# Fitting a small helical binder to the loops of YceI

How do you grip a surface that is rich in glycine? The site on YceI from Tepidicaulis considered here is mostly loops and short helical stretches, where exposed backbone alternates with charged side chains and nonpolar patches. A binder must cover it without crowding the backbone or stranding a charge away from water.

The target sequence is: MFPARRFARHLSLCLTLLLMNAAAAQASGWVLVKEESTLTFEATQGGKPFTGRFENFTADITLDPENLKTASIRAEIDTASVKTGAGDRDGALPGSQWFNSSNFPMAIFQSESVRRVDGNEYVAEGTLTLKGVSNPLALPFTLEIDGDTAHAKGSVVIDRLAFKVGEGEMATPGIAGLQVTVNVDVTATR

The starting design, a 64-residue minibinder, is: MNYDYLDKEEVEELIKRAIELVDDEKDRERFKNLLKRFRKGEIAADDPKFGLLYGYLEYLERQA

Backbone model:
Amino acid sequence: MFPARRFARHLSLCLTLLLMNAAAAQASGWVLVKEESTLTFEATQGGKPFTGRFENFTADITLDPENLKTASIRAEIDTASVKTGAGDRDGALPGSQWFNSSNFPMAIFQSESVRRVDGNEYVAEGTLTLKGVSNPLALPFTLEIDGDTAHAKGSVVIDRLAFKVGEGEMATPGIAGLQVTVNVDVTATR
Amino acid sequence: MNYDYLDKEEVEELIKRAIELVDDEKDRERFKNLLKRFRKGEIAADDPKFGLLYGYLEYLERQA
């Protein structure tokens, strides 16, 4: 009589604690909805504007707007997944003078802090590693949370030569502009 | 110029044309180095960079 009743109570308490811990972990963790998320950039080539996108990227997101000290954003971008709508650009960009994707397949952004600027406006400060070169990067973004769905939009200008993207004759600004505007439009759920 | 049909001679002429038209001396030296590497056979004529260079040549010709 004692062992069965006490055992059943301990099992119920353990199961409740496991469910509470799983729920608490997911309350601050966000899962990227890839089909509703884009990573694009705007640049020039031969003086003509073009848009590129990376078709494959992931993000590990911990973000509680009520406790930003615990925030962590890590994005990994498959540089060979770039598409620009032009065969010559798409052929060149993974190559050794550009992304060098065979040696550096992933660009990585890792946040070091996330702070609120005003209202729904935030800044993720961290490091972008691209082509094996690491530089500080501050990504301003807006965040809108509706229940269990978050939508974030951000934009930042990058100097491609700071990452050695476009080496040798490809460093020539007329071939491709030095400033690249990166746009992030992310949907995530919890 | 039609990139789809560029043979070795056409690529060489593309690079020479860029060397002629570029105003910046540092850029001219880069293209002179490119020509040297191409003549040595270090770069295939179908390398995608020559499509990018073709676009730049069109840009330079608009400036001339």

Every structure and binding effect here comes from computation, and none was measured in a laboratory.

The binder's second helix lies along the target's Gly168 to Ile175 stretch. Its third helix touches that stretch too, and reaches the regions around target Gln45, Asp88 and Trp98. Each design mutates the best one so far, the incumbent, and is compared with it. Mutations always refer to the binder.

## The middle of helix 3

Does Leu53→Val hold the target more firmly than the starting design does? Yes, the prediction is firmer binding. Leu53 has no steady contact with the target, whereas the shorter valine grazes target Met170 and Ile175. Such light contact hardly explains the gain, so a better fit of the helix may contribute. This design becomes the incumbent.

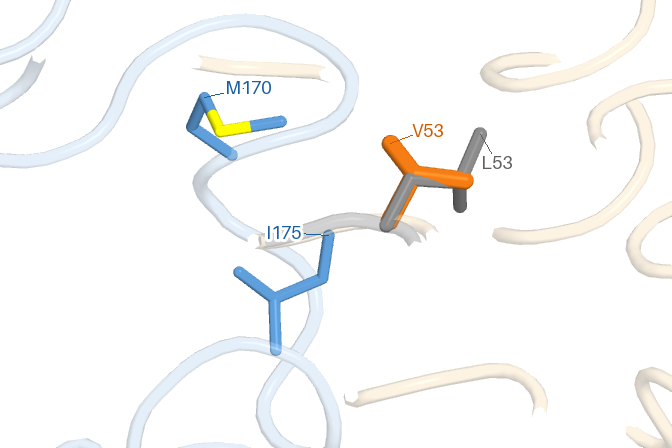
Leu53→Val beside target Met170 and Ile175, with the old side chain gray, the new one orange and target residues blue. Only one of the repeated predictions is pictured each time, with dashes for its possible hydrogen bonds; a bond that most other predictions lack is treated as absent in the text.

Is Gly55→Ser tolerated without loss of affinity? No, predicted affinity drops. The glycine lightly touches target Gln45 and Gly46, and serine keeps only the Gln45 contact. Binder Pro48 also loses target Asp88, and binder Arg62 loses its hydrogen bond to the Gly46 backbone. Even a small side chain here seems to shift the helix.

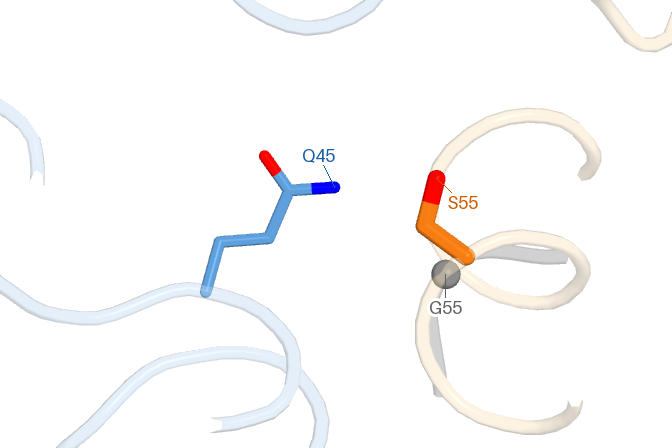
Gly55→Ser next to target Gln45.

## Glu169 and the surfaces along helix 3

How does Leu34→Gln affect binding? Very unfavourably in the prediction, which no longer places the binder reliably. Leu34, in helix 2, rests against target Glu169. Glutamate has a nonpolar stem behind its charged tip, and leucine probably covers that stem better than a polar amide can.

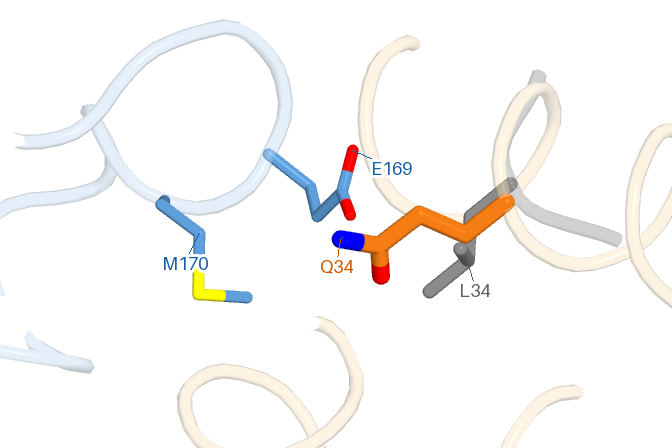
Leu34→Gln overlaid on the incumbent's pose, with target Glu169 and Met170.

Is Tyr56→Trp likely to harm binding? Yes, it is predicted to. Tryptophan keeps the tyrosine's contacts with target Thr172, Gly174 and Ile175, and adds Gly46. However, the Pro48 contact with target Asp88 and the Arg62 hydrogen bond to target Gly46 both disappear. The larger ring may win its extra contact by nudging helix 3 out of place.

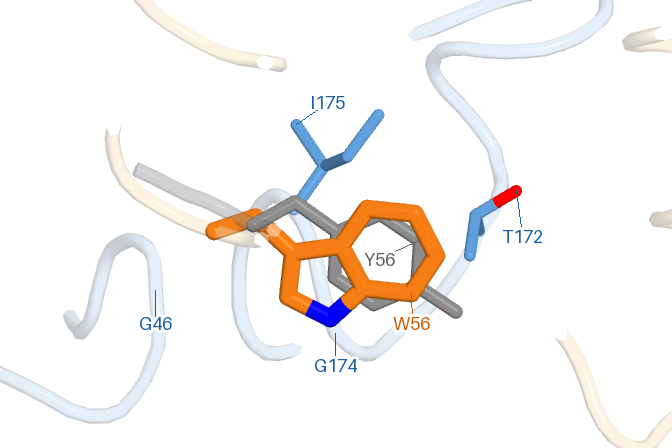
Tyr56→Trp among target Gly46, Thr172, Gly174 and Ile175.

What should we expect from Gly51→Ala relative to the incumbent? Binding is likely impaired. This helix 3 glycine brushes target Gln45 and Asp88, while alanine presses directly on Asp88. Binder Pro48 then loses Asp88, and binder Leu52 loses target Arg89. Alanine usually stabilises helices, but here its methyl group may act as a wedge.

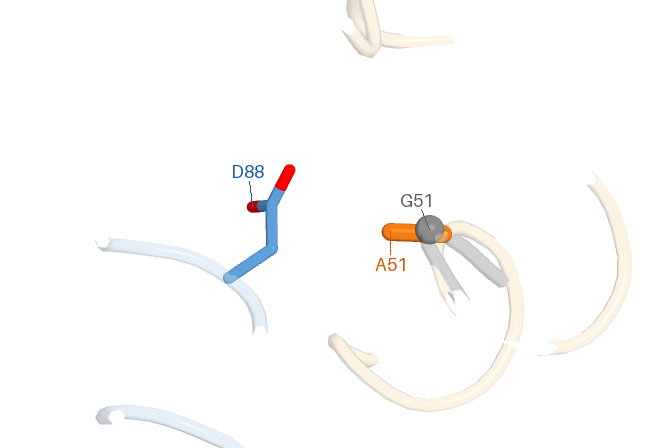
Gly51→Ala against target Asp88.

What does Leu34→Val mean for binding? A sharp predicted reduction, with no dependable binding arrangement. Valine is nonpolar like leucine, but it is shorter and less comfortable in a helix. Covering target Glu169 apparently takes the right reach and shape as well as hydrophobicity.

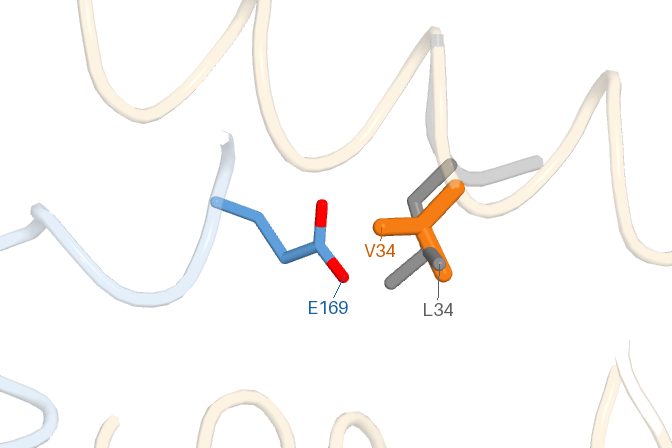
Leu34→Val overlaid on the incumbent's pose, beside target Glu169.

Does Phe31→Val bind more firmly than the incumbent? No, it is predicted to bind far less firmly, and its placement becomes uncertain. Phe31 extends from helix 2 to target Glu169 and Ile175. Valine may leave a gap there, or support the binder's own helix packing poorly.

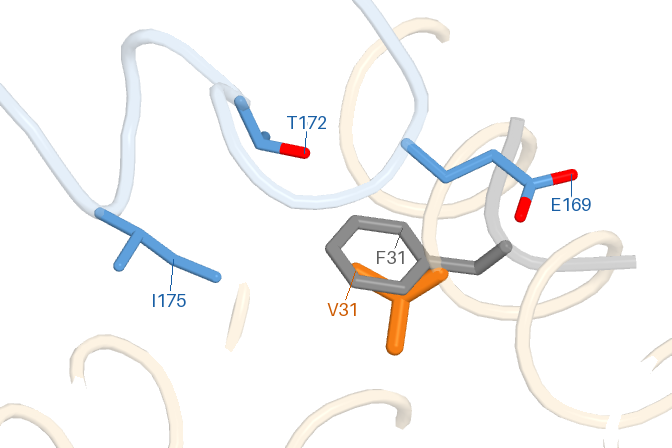
Phe31→Val with target Glu169, Thr172 and Ile175.

## Around Met170 and Ala171

Is Tyr5→Gly + Phe31→Leu + Lys49→Ile tolerated? Yes, and predicted affinity even improves, giving a new incumbent. Loop position 5 has no steady target contact before or after, and Leu31 gives up the phenylalanine's contacts. Ile49, in helix 3, keeps the lysine's packing on target Met170 but loses its hydrogen bond to Gln97 and salt bridge with Glu169.

Elsewhere, binder Arg30 trades target Gly168 for Ala171, Arg37 settles against target Glu169, and Tyr59 reaches target Gly174. No single mutation can take the credit, but in this combination both the Phe31 ring and the Lys49 charge are dispensable.

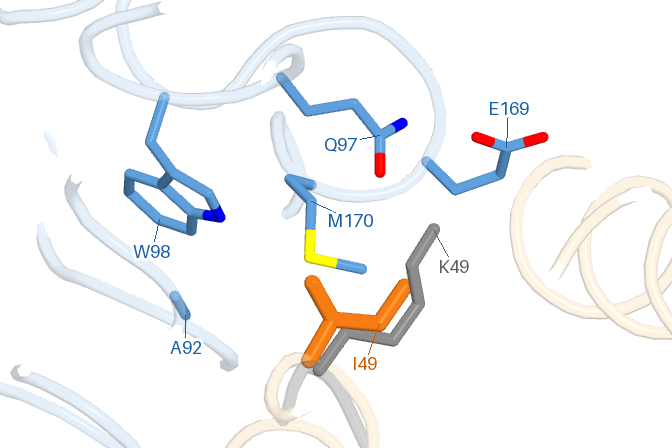
Lys49→Ile near target Ala92, Gln97, Trp98, Glu169 and Met170.

What is the effect of Arg30→Leu + Val53→Lys + Arg62→Tyr? It is strongly unfavourable, and no convincing complex is predicted. The mutations replace the arginine lying on target Glu169 and Ala171, put a charge beside target Met170, and remove the arginine that bonds to the target's Gly46 backbone. Any relief of repulsion between Arg62 and target Lys48 seems outweighed, though the three effects cannot be separated.

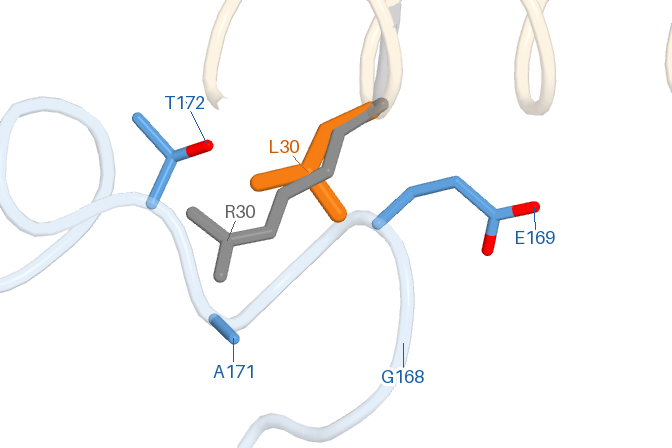
Arg30→Leu overlaid on the incumbent's pose, with target Gly168, Glu169, Ala171 and Thr172.

## The inner and outer faces of helix 3

Is Leu52→Ser likely to be harmful? Yes, severely, and the binder's computed position becomes unreliable. Leu52 nestles among target Gln45, Arg89, Ala92 and Trp98. A small polar serine would leave much of that space empty, which suggests that the leucine serves as a hydrophobic anchor.

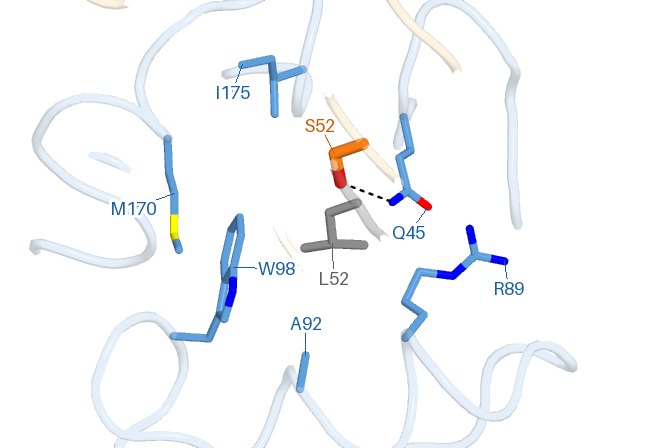
Leu52→Ser with target Gln45, Arg89, Ala92, Trp98, Met170 and Ile175.

How should Tyr54→Lys compare with the incumbent? Predicted binding improves, and the lysine is carried forward. Neither side chain touches the target steadily, although binder Leu52 gains a contact with target Asp88. Lysine may suit the binder's surface better, or complement the acidic residues at the site, but the contacts do not settle the cause.

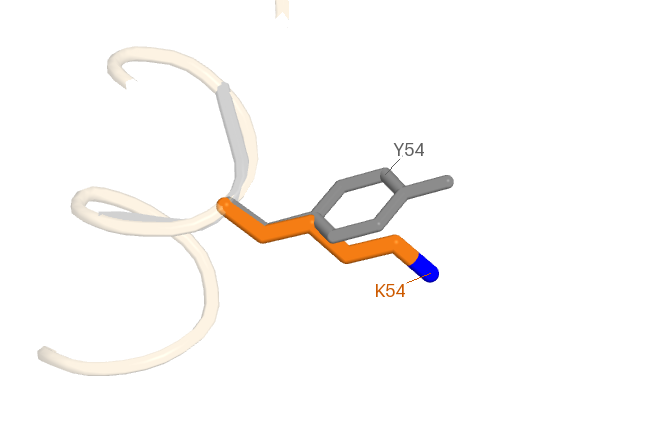
Tyr54→Lys, with no target residue close enough to be drawn.

What is the consequence of Tyr56→Glu? Predicted binding falls steeply, leaving no well-defined complex. The tyrosine ring lies across target Thr172, Gly174 and Ile175. Glutamate removes that flat surface and brings a negative charge to a patch with no positive partner, probably a costly exchange.

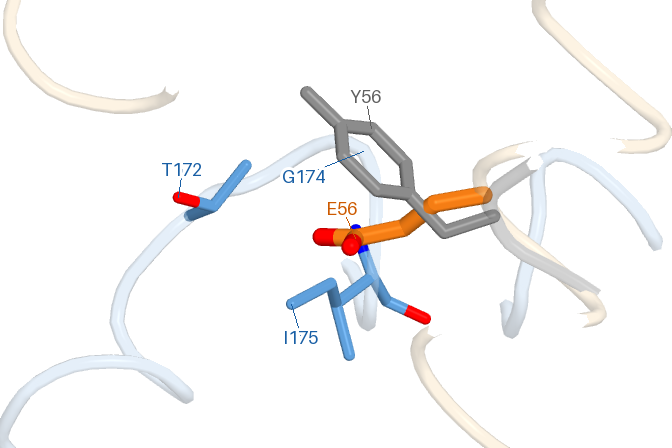
Tyr56→Glu overlaid on the incumbent's pose, with target Thr172, Gly174 and Ile175.

Does Ile49→Phe grip the target more firmly? No, far less firmly by prediction, and the docking is uncertain. Isoleucine sits against target Met170, as lysine did before it. Both have aliphatic chains, so the broad, rigid ring may simply not fit.

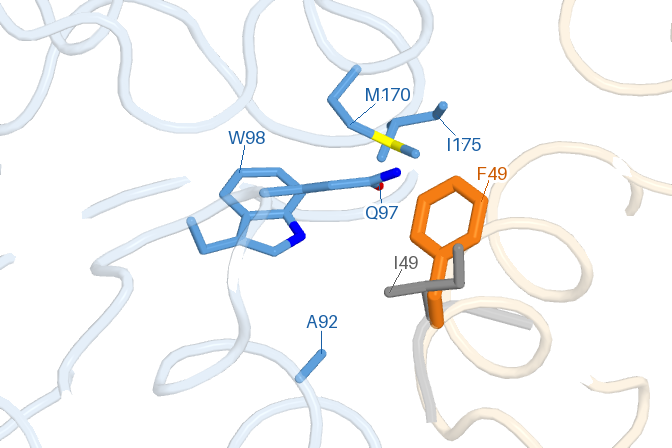
Ile49→Phe near target Ala92, Gln97, Trp98, Met170 and Ile175.

Is Tyr56→Leu tolerated? No, a large loss of affinity is predicted, and the binder finds no convincing position. Leucine is nonpolar, but it cannot reproduce the ring's flat cover over target Thr172, Gly174 and Ile175. Together with the tryptophan and glutamate results, this points to an aromatic ring of about tyrosine's size.

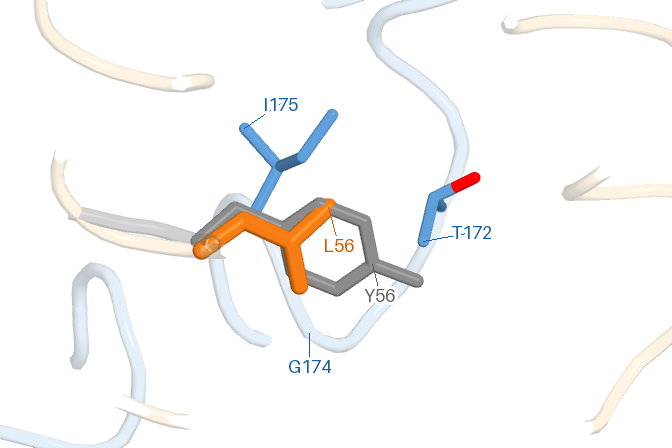
Tyr56→Leu overlaid on the incumbent's pose, with target Thr172, Gly174 and Ile175.

## The Asp88 and Glu169 sides of the site

How does Met1→Val + Gly51→Asn + Tyr56→Thr affect binding? Very unfavourably, with no trustworthy complex predicted. The design shortens the loop residue touching target Ala86, adds bulk beside target Asp88, and removes the ring over target Gly174. Earlier results make positions 51 and 56 plausible causes, but neither is isolated here.

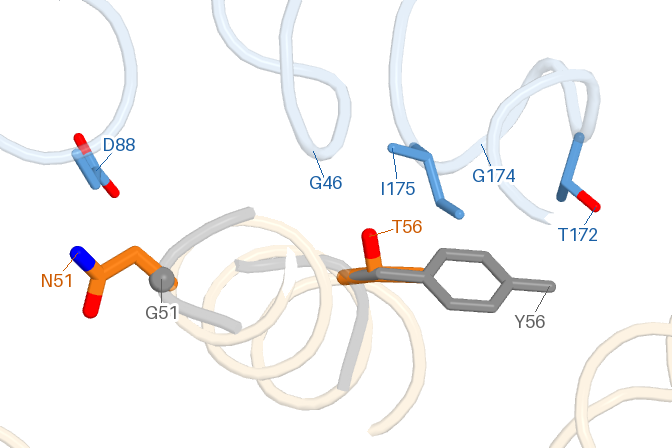
Tyr56→Thr and Gly51→Asn overlaid on the incumbent's pose, with target Gly46, Asp88, Thr172, Gly174 and Ile175.

Is Leu34→His likely to hurt? Yes, predicted binding is far weaker, and the binder's placement is again unresolved. Histidine could in principle hydrogen-bond to target Glu169, but its polar ring is shaped quite differently from leucine. As with glutamine and valine, the likely problem is the loss of a well-fitted nonpolar contact.

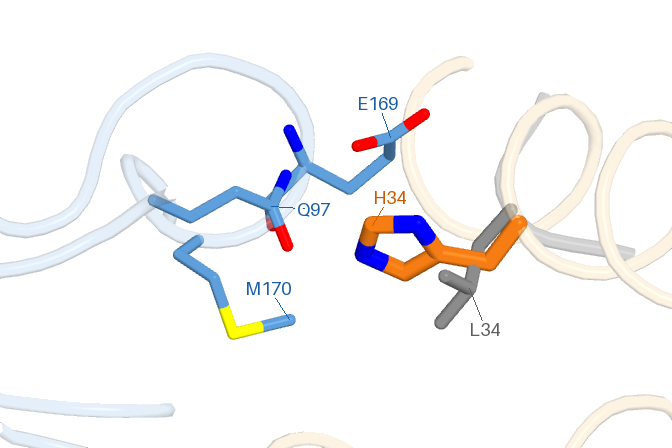
Leu34→His overlaid on the incumbent's pose, with target Gln97, Glu169 and Met170.

What should we expect from Pro48→Asn? Binding is likely much impaired, and no reliable arrangement emerges. Pro48, at the start of helix 3, sits against target Asp88, Gly91 and Ala92. Asparagine gives up the compact, rigid ring and may force a polar group into a snug space.

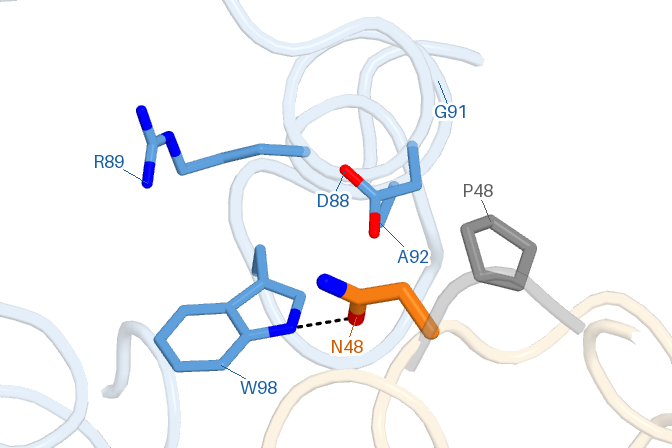
Pro48→Asn with target Asp88, Arg89, Gly91, Ala92 and Trp98.

What does Pro48→Ala do to binding? It reduces predicted binding, though less than asparagine does. Alanine still touches target Asp88, Gly91 and Ala92, so the list of contacts does not explain the loss. Proline may fill the space more completely or stiffen the start of the helix.

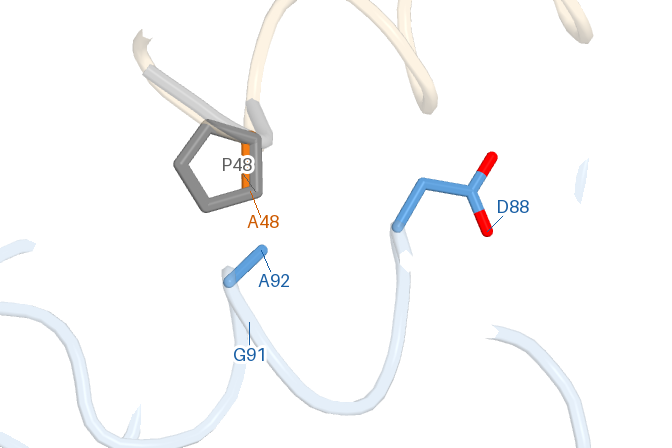
Pro48→Ala against target Asp88, Gly91 and Ala92.

## The whole interface

The best design carries Tyr5→Gly + Phe31→Leu + Lys49→Ile + Leu53→Val + Tyr54→Lys. It is predicted to bind far better than the starting design, with a confidently modelled interface.

Its sequence is: MNYDGLDKEEVEELIKRAIELVDDEKDRERLKNLLKRFRKGEIAADDPIFGLVKGYLEYLERQA

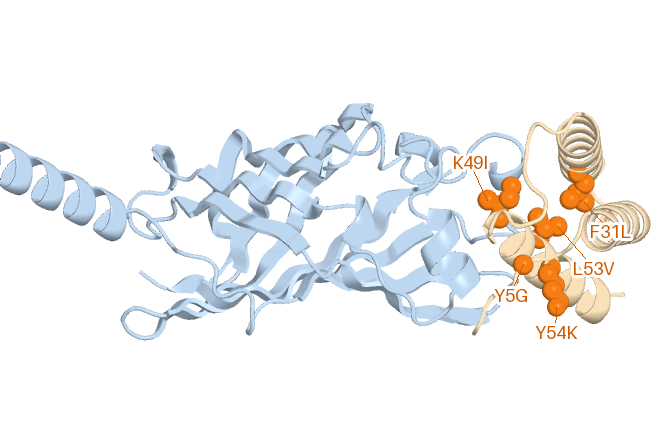
The final complex, with the target pale blue, the binder pale orange and side chains that differ from the start as orange spheres.

The predictions favor a closely fitted helix 3: proline at 48 against target Gly91 and Ala92, leucine at 52 reaching target Trp98, and tyrosine at 56 across target Thr172, Gly174 and Ile175. They also favor isoleucine over phenylalanine at 49, glycine at 51 and 55, valine at 53, and lysine at 54, away from the target.

On helix 2, they favor leucine at 34 against target Glu169, and accept leucine at 31 alongside its companion mutations. The modelled polar contacts come from binder Asn33 and Arg37 to target Glu169, Asp27 to target Thr172, and Arg62 to the target's Gly46 backbone, although none was tested alone.

The changes to avoid, by these predictions, are polar or smaller replacements at 34, 48, 52 and 56, valine at 31, bulkier rings at 49 and 56, and side chains at 51 or 55, where the helix appears to need room to lie close to the target.